The target is the ribosomal processing cysteine protease Prp from Clostridia.

Target sequence: MITAKFVYSGDVITEFSVSGHSGSAERGKDIICSAVSSAAYMTVNTLTEIMLLNPEITEKDGFLGIRLTQKEAAAANDLLRGFELHLKELSEIYPNYIKIERGAE

Starting binder sequence: HLSPGERARLERYARVIASFARRDPRLARYLERGDYERAYEHLLRAGSAGAAWMAFLLRRMMEKMSREEIEEAFRRQ

Computed backbone of the complex, before any changes:
């Protein structure tokens, strides 16, 4: 199970994380895990290389977490909501492998 | 010359790569010896989305930082 968590402050996403494994294939050859990871990496690259923000990044085995200040998150909100929408669509295609959670405010 | 903001972002890339290297002894050795070209090639050969992303981050550092700056960024991790 891959879990994507989005933390809101008001209407603005300030934090997200992606964790776990789909369990659909061997590690490193998991198409579902790769699709989720690729979308997450594109989102982070946009934040850092295009928008020139400096989010807090936590990386460890089976986990990627991103935290933004309120100001940064407000500027990036459309991107982050687009990322959430994308993963929600994937979770509808792969409901046994992807779970989307909204974090408590 | 790197702006403070650009330096902060590249130093975070070093932190992310160093965290990944705790699970990749060959990568850790290349980084320790300052062999960033071999570190890059190693990451490309790994064949995972995570390693490919690490290669991207390292390439950004190599394109924007001097060798001494890269060494300093990793030493801080």
């Amino acid at each position: 199970m891959i879990t994507a968590k989005f933390v809101y402050s008001g209407d603005v996403i300030t934090e997200f994380s992606v964790s776990g494994h789909s369990g659909s294939a061997e590690r490193g050859k998991d198409i579902i895990c790769s699709a989720v990871s690729s979308a997450a990496y594109m989102t982070v690259n946009t934040l850092t290389e295009i928008m020139l923000l400096n989010p807090e990044i936590t990386e460890k085995d089976g986990f990627l977490g991103i935290r933004l200040t309120q100001k940064e998150a407000a500027a990036a909100n459309d991107l982050l909501r687009g990322f959430e929408l994308h993963l929600k669509e994937l979770s509808e295609i792969y409901p046994n492998y992807i779970k989307i959670e909204r974090g408590a405010e | 010359h790197l702006s403070p903001g650009e330096r902060a972002r590249l130093e975070r890339y070093a932190r992310v790569i160093a965290s990944f290297a705790r699970r990749d002894p060959r990568l850790a050795r290349y980084l320790e010896r300052g062999d960033y070209e071999r570190a890059y090639e190693h990451l490309l050969r790994a064949g995972s989305a995570g390693a490919a992303w690490m290669a991207f981050l390292l390439r950004r550092m190599m394109e924007k930082m001097s060798r001494e700056e890269i060494e300093e960024a990793f030493r801080r991790q």

All structures and binding outcomes here are computational predictions, and none has been measured.

## Candidate 1

The binder takes three mutations: R to Y at position 12, R to V at position 23 and L to V at position 57. Predicted binding is much weaker, so the starting design remains the running best.

Both arginines lie on binder helix 1. R12 hydrogen-bonds to target N54 and the P55 backbone, R23 forms a salt bridge with target E59, and L57 on helix 4 makes no steady contact. The candidate cannot be placed reliably on the target, and no single mutation can be blamed.

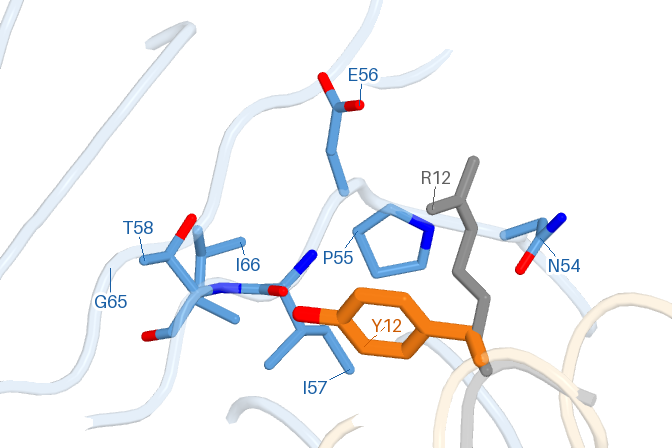
R to Y at position 12, overlaid on the starting pose, with the old side chain gray, the new one orange and target residues including N54, P55 and E56 blue. Here and below, any dashes link polar atoms that lie close in one sampled model; only those that persist from model to model count as bonds in the text.

## Candidate 2

R to K at position 12, R to V at position 23 and A to G at position 49 are together predicted to diminish binding sharply.

Lysine keeps the charge of binder R12 but has fewer hydrogen-bond donors, and valine again rules out the salt bridge to target E59. A49, on binder helix 4, only grazes target S37 and Y41. No dependable pose emerges to show the new contacts.

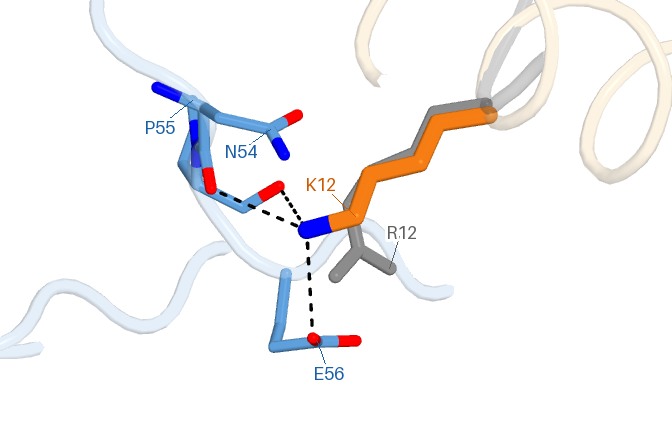
R to K at position 12, beside target N54, P55 and E56.

## Candidate 3

The only mutation is R to W at position 23, and predicted binding is far weaker.

Binder R23 pairs with target E59 and rests against K60 and D61. Tryptophan is bulky and uncharged, so it probably suits these two acidic neighbors poorly, although its own placement is uncertain.

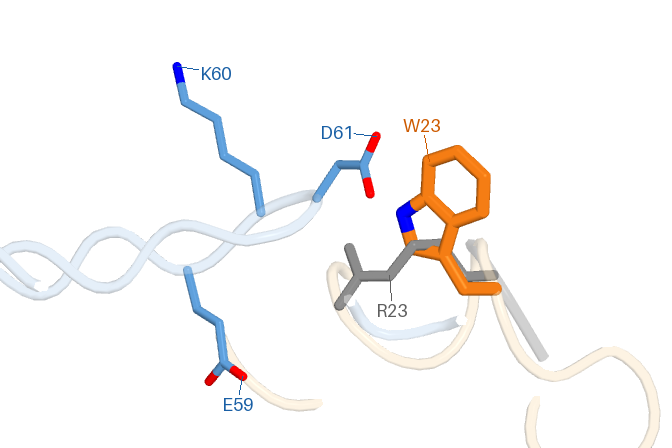
R to W at position 23, with target E59, K60 and D61.

## Candidate 4

Changing R to N at position 60 is predicted to diminish binding greatly.

From binder helix 4, R60 lies against target E49. The model finds no convincing pose with asparagine. A plausible reading is that this glutamate favors a long, positive partner, whereas asparagine is short and neutral.

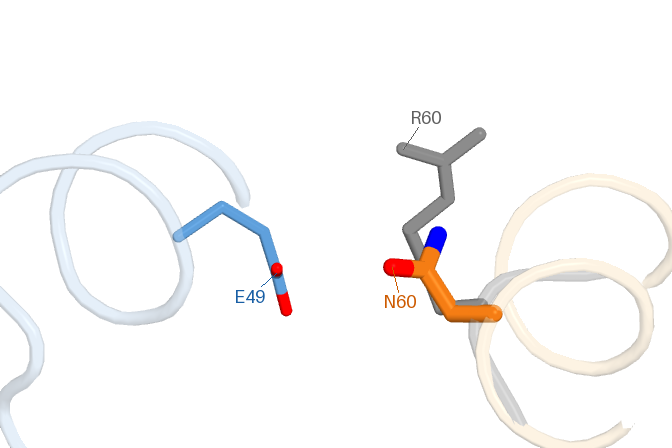
R to N at position 60, near target E49.

## Candidate 5

With W to F at position 53, predicted binding is much weaker than for the starting design.

W53 on binder helix 4 nestles against target Y41, V44 and L64 and hydrogen-bonds to N45. Phenylalanine offers a smaller ring and no NH donor. Either difference could matter, and the pose is too uncertain to separate them.

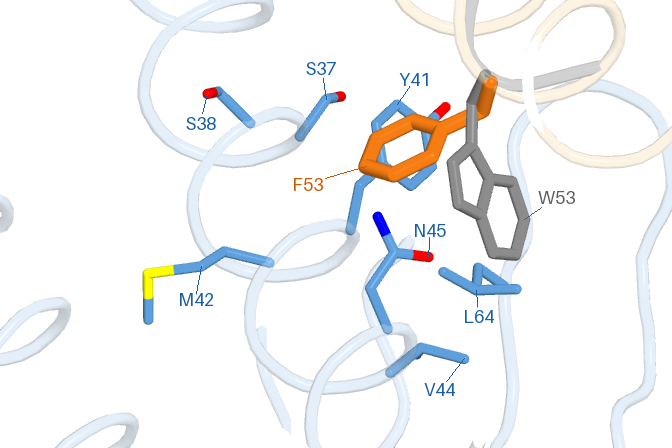
W to F at position 53, overlaid on the starting pose among target residues including Y41, V44, N45 and L64.

## Candidate 6

A to M at position 49 is predicted to boost binding, and this candidate becomes the running best.

Where alanine only brushes target S37 and Y41, methionine packs against S34, S38 and Y41. Its long, flexible side chain appears to fill space along the target helix that a methyl group leaves empty. Binder R12 also gains contact with target P55.

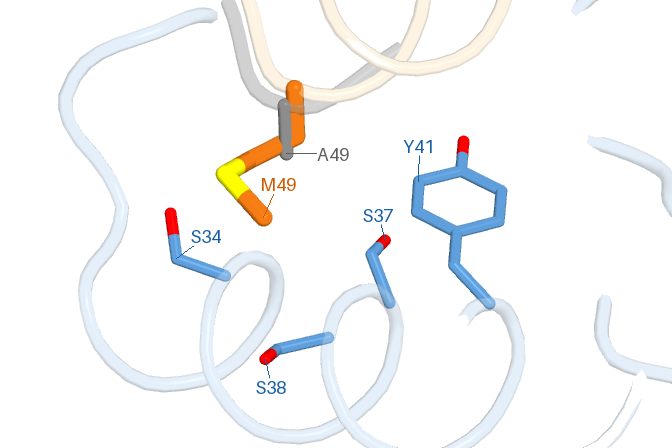
A to M at position 49, with target S34, S37, S38 and Y41.

## Candidate 7

This candidate combines R to M at position 15, R to M at position 23 and F to L at position 56. Predicted binding is far weaker than for candidate 6.

In the running best, binder R15 and R23 form salt bridges with target E56 and E59, respectively, while F56 on helix 4 covers target N45 and E49. Methionine can form neither bridge. Lost charge is a likely factor, but the mutations are not separated and the new pose is unresolved.

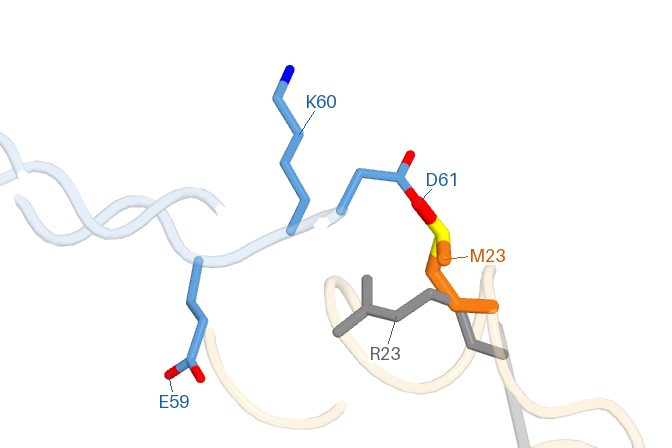
R to M at position 23, beside target E59, K60 and D61.

## Candidate 8

Mutating S to K at position 19 makes predicted binding much weaker.

S19 on binder helix 1 hydrogen-bonds to both the backbone and the side chain of target E59. Lysine merely skims T58 and E59, and binder V16 and F20 lose their packing against that glutamate. The close fit of a small hydroxyl seems more valuable here than an opposite charge.

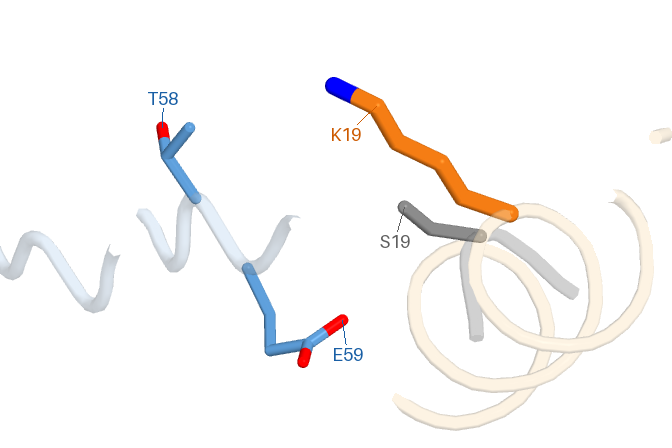
S to K at position 19, with target T58 and E59.

## Candidate 9

After R to N at position 12, predicted binding is stronger. N12 joins M49 in the running best.

Asparagine keeps the hydrogen bonds to target N54 and the P55 backbone, while giving up arginine's packing and its salt bridge with E56. Binder M49 adds a contact with target S37. A shorter side chain may make the same hydrogen bonds at a lower cost in flexibility, but the contacts alone do not explain the gain.

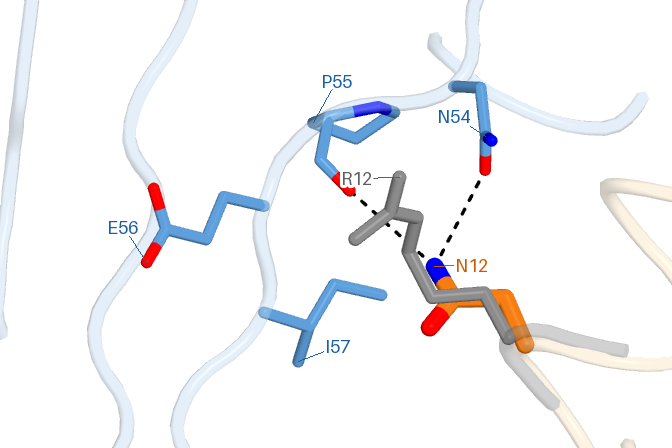
R to N at position 12, alongside target N54, P55, E56 and I57.

## Candidate 10

F to H at position 56 is predicted to diminish binding relative to candidate 9.

Phenylalanine packs against target N45 and E49, which histidine scarcely reaches. Binder N12 also loses its hydrogen bond to the target P55 backbone. The more polar ring may be less suited to lying against this helix.

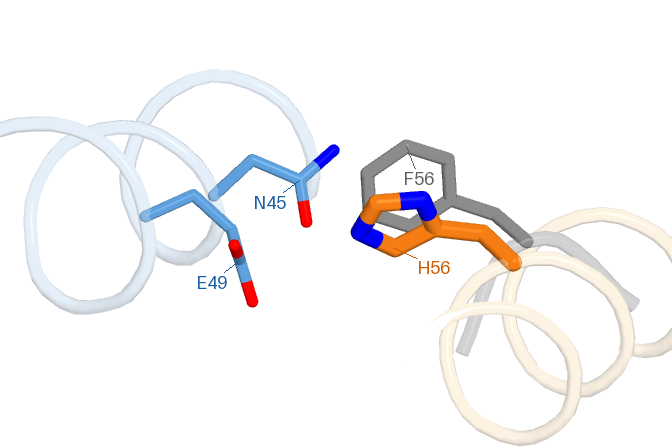
F to H at position 56, near target N45 and E49.

## Candidate 11

The mutations are N to Q at position 12, F to M at position 56 and K to R at position 64. Predicted binding is stronger, and all three carry forward into the running best.

Binder Q12, one methylene longer, keeps asparagine's hydrogen bonds and reaches target I57, packing against it and bonding to its backbone. On helix 4, R64 forms a salt bridge with target E49 where lysine has no lasting contact, while M56 only grazes target N45.

Elsewhere, binder W53 gains packing with target I57, and binder R60 a hydrogen bond to target N45. Binder Y13 and M49 lose packing with target E49 and Y41, respectively. The added polar contacts plausibly outweigh the losses, though no one mutation can take the credit.

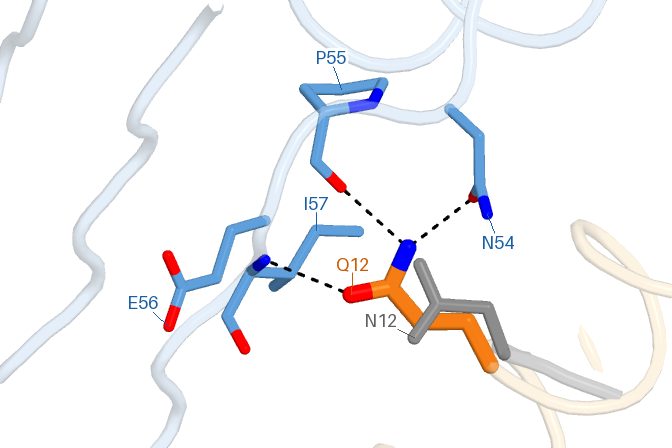
N to Q at position 12, with target N54, P55, E56 and I57.

## Candidate 12

With M to H at position 56, predicted binding is weaker than for candidate 11.

Methionine's light touch on target N45 disappears, as do the contacts from binder W53 to target I57 and from binder R60 to target N45. Histidine now trails both phenylalanine and methionine, suggesting that a nonpolar residue here helps seat the surrounding interface.

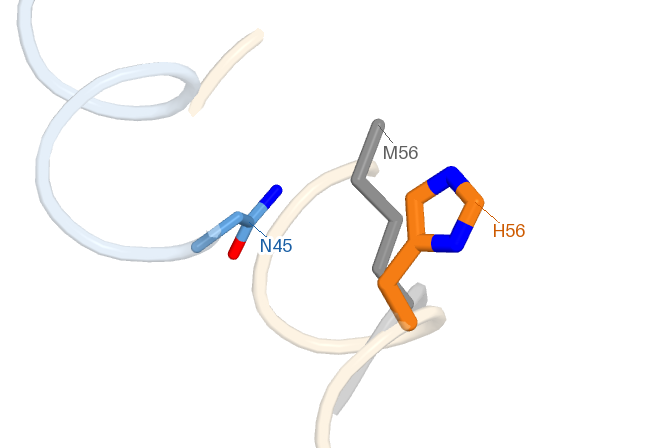
M to H at position 56, near target N45.

## Candidate 13

Q to R at position 12, M to L at position 49 and W to F at position 53 are jointly predicted to diminish binding severely.

These replace the binder residues that engage target N54, P55 and I57, the serines S34, S37 and S38, and the hydrophobic patch around V44. No trustworthy pose results. F53 is suspect because it fares poorly alone in candidate 5, but the effect of L49 is unknown.

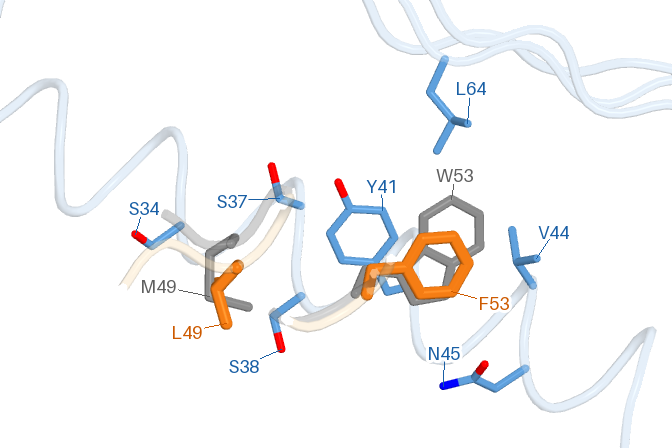
W to F at position 53 and M to L at position 49, with target residues including S34, S38, Y41, V44 and N45.

## Candidate 14

Binder helix 1 receives R to T at position 9, Y to H at position 13 and R to N at position 23. Predicted binding is much weaker.

Binder R9 hydrogen-bonds to the backbone of target T48 and L52 and lies along L53 and N54, whereas threonine only touches T48 and bonds to N54. Binder Y13 hydrogen-bonds to target T48 and E49, while histidine hardly reaches E49. Binder N23 trades the salt bridge with target E59 for a hydrogen bond to D61, and binder W53 loses target I57. All three side chains are shorter, so lost reach may be a shared problem.

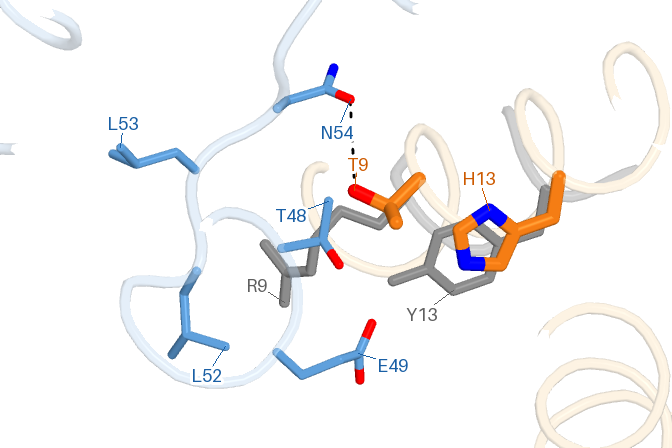
R to T at position 9 and Y to H at position 13, with target T48, E49, L52, L53 and N54.

## Candidate 15

S to Y at position 19 leaves predicted binding far weaker.

Tyrosine rests on target K60 in place of serine's hydrogen bonds to E59. Further along the helix, binder R9 and Q12 lose contacts with target N54, and binder Y13 loses packing with target T48. As with lysine, a large side chain seems to disturb how helix 1 sits.

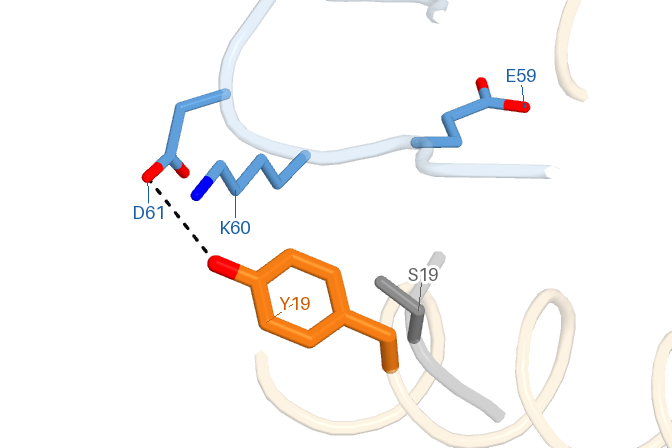
S to Y at position 19, beside target E59, K60 and D61.

## Candidate 16

Combining S to R at position 19, M to F at position 49 and G to F at position 50 is predicted to diminish binding greatly.

Binder F49 keeps contact with target S37 and S38 and swaps S34 for Y41. Binder F50 packs against target Y41 and E59, where glycine only brushes Y41. However, binder R19 lacks serine's hydrogen bonds to target E59, and binder R15 loses its bond to the target I57 backbone. Added aromatic packing apparently cannot compensate.

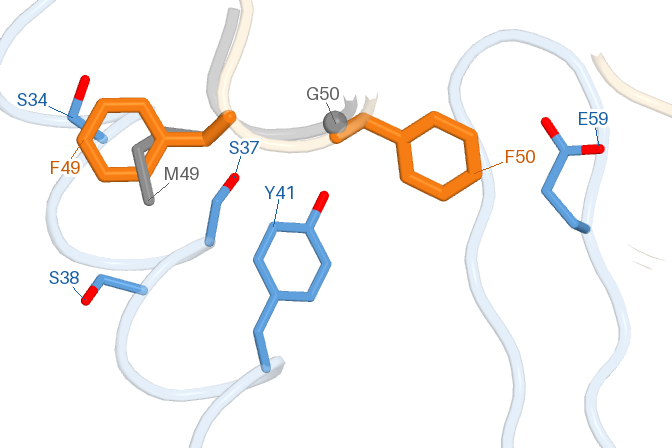
M to F at position 49 and G to F at position 50, with target S34, S37, S38, Y41 and E59.

## Candidate 17

Here the binder carries Y to E at position 13, R to N at position 60 and R to A at position 64. Predicted binding is far weaker.

All three original residues converge on target E49, the tyrosine through a hydrogen bond and the arginines through salt bridges. Removing two positive charges and adding a negative one probably turns attraction into repulsion, though there is no reliable pose to confirm it.

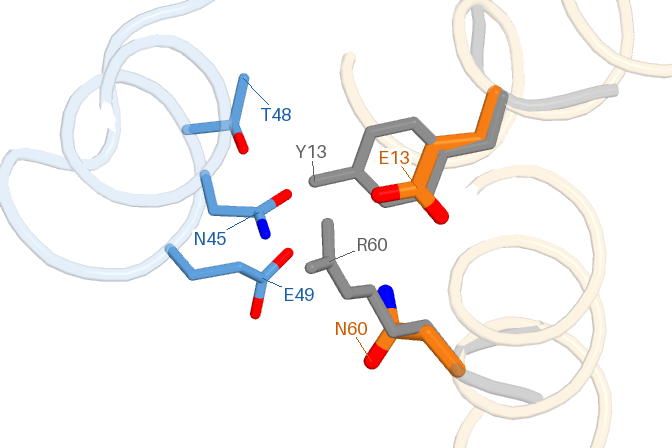
R to N at position 60 and Y to E at position 13, overlaid on the earlier design's pose near target N45, T48 and E49.

## Candidate 18

With R to N at position 9, V to I at position 16 and R to Y at position 60, predicted binding is much weaker.

Binder N9 hydrogen-bonds to target N54 and the backbone of T48 and L53, but covers less surface than arginine. Binder I16 keeps valine's contact with target I57 and loses E59. Binder Y60 still touches target E49, without the salt bridge or the hydrogen bond to N45.

The backbone of binder G5 gains a bond to target N54, while binder Q12 and S19 lose theirs to target N54 and E59, respectively. This suggests that helix 1 shifts, though the mutation responsible is unclear.

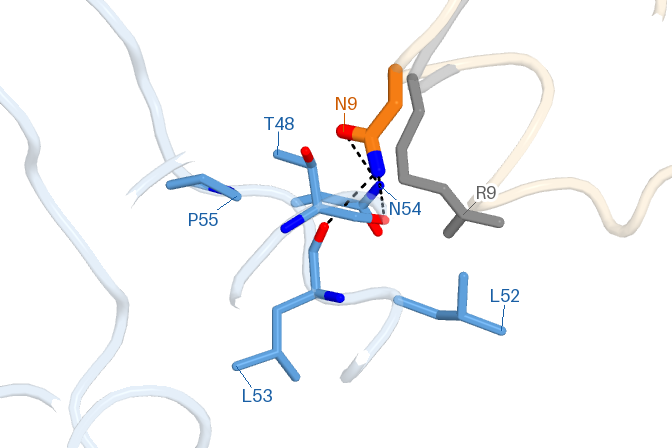
R to N at position 9, with target T48, L52, L53, N54 and P55.

## The best design and what the target favors

Candidate 11 is the best overall, with predicted binding far stronger than that of the start. It carries R to Q at position 12, A to M at position 49, F to M at position 56 and K to R at position 64.

Final binder sequence: HLSPGERARLEQYARVIASFARRDPRLARYLERGDYERAYEHLLRAGSMGAAWMAMLLRRMMERMSREEIEEAFRRQ

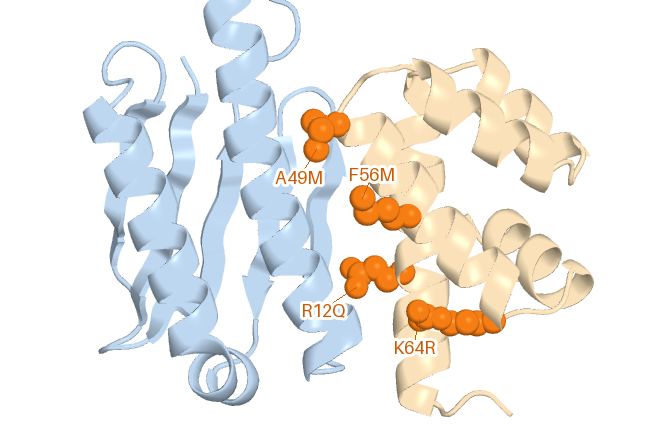
The final complex, with the target pale blue, the binder pale orange and the side chains that differ from the start as orange spheres.

On binder helix 1, the predictions favor a row of side chains that hydrogen-bond to the target's backbone between T48 and E59: R9, an amide at position 12, R15 and a small serine at position 19. Around them, binder Y13 bonds to target T48 and E49, binder V16 and F20 pack against the target strand, and binder R23 supplies a positive charge for target E59.

On binder helix 4, they favor methionine at position 49 against the target's serines, and tryptophan at position 53 to cover target Y41, V44, I57 and L64 while bonding to N45. Binder position 56 does better with methionine or phenylalanine than with histidine. Arginines at positions 60 and 64 complement target E49, with the evidence clearer for position 60.

The changes to avoid, according to these predictions, are large side chains at binder position 19, a smaller ring at 53, histidine at 56 and loss of the positive charge at 23 or 60.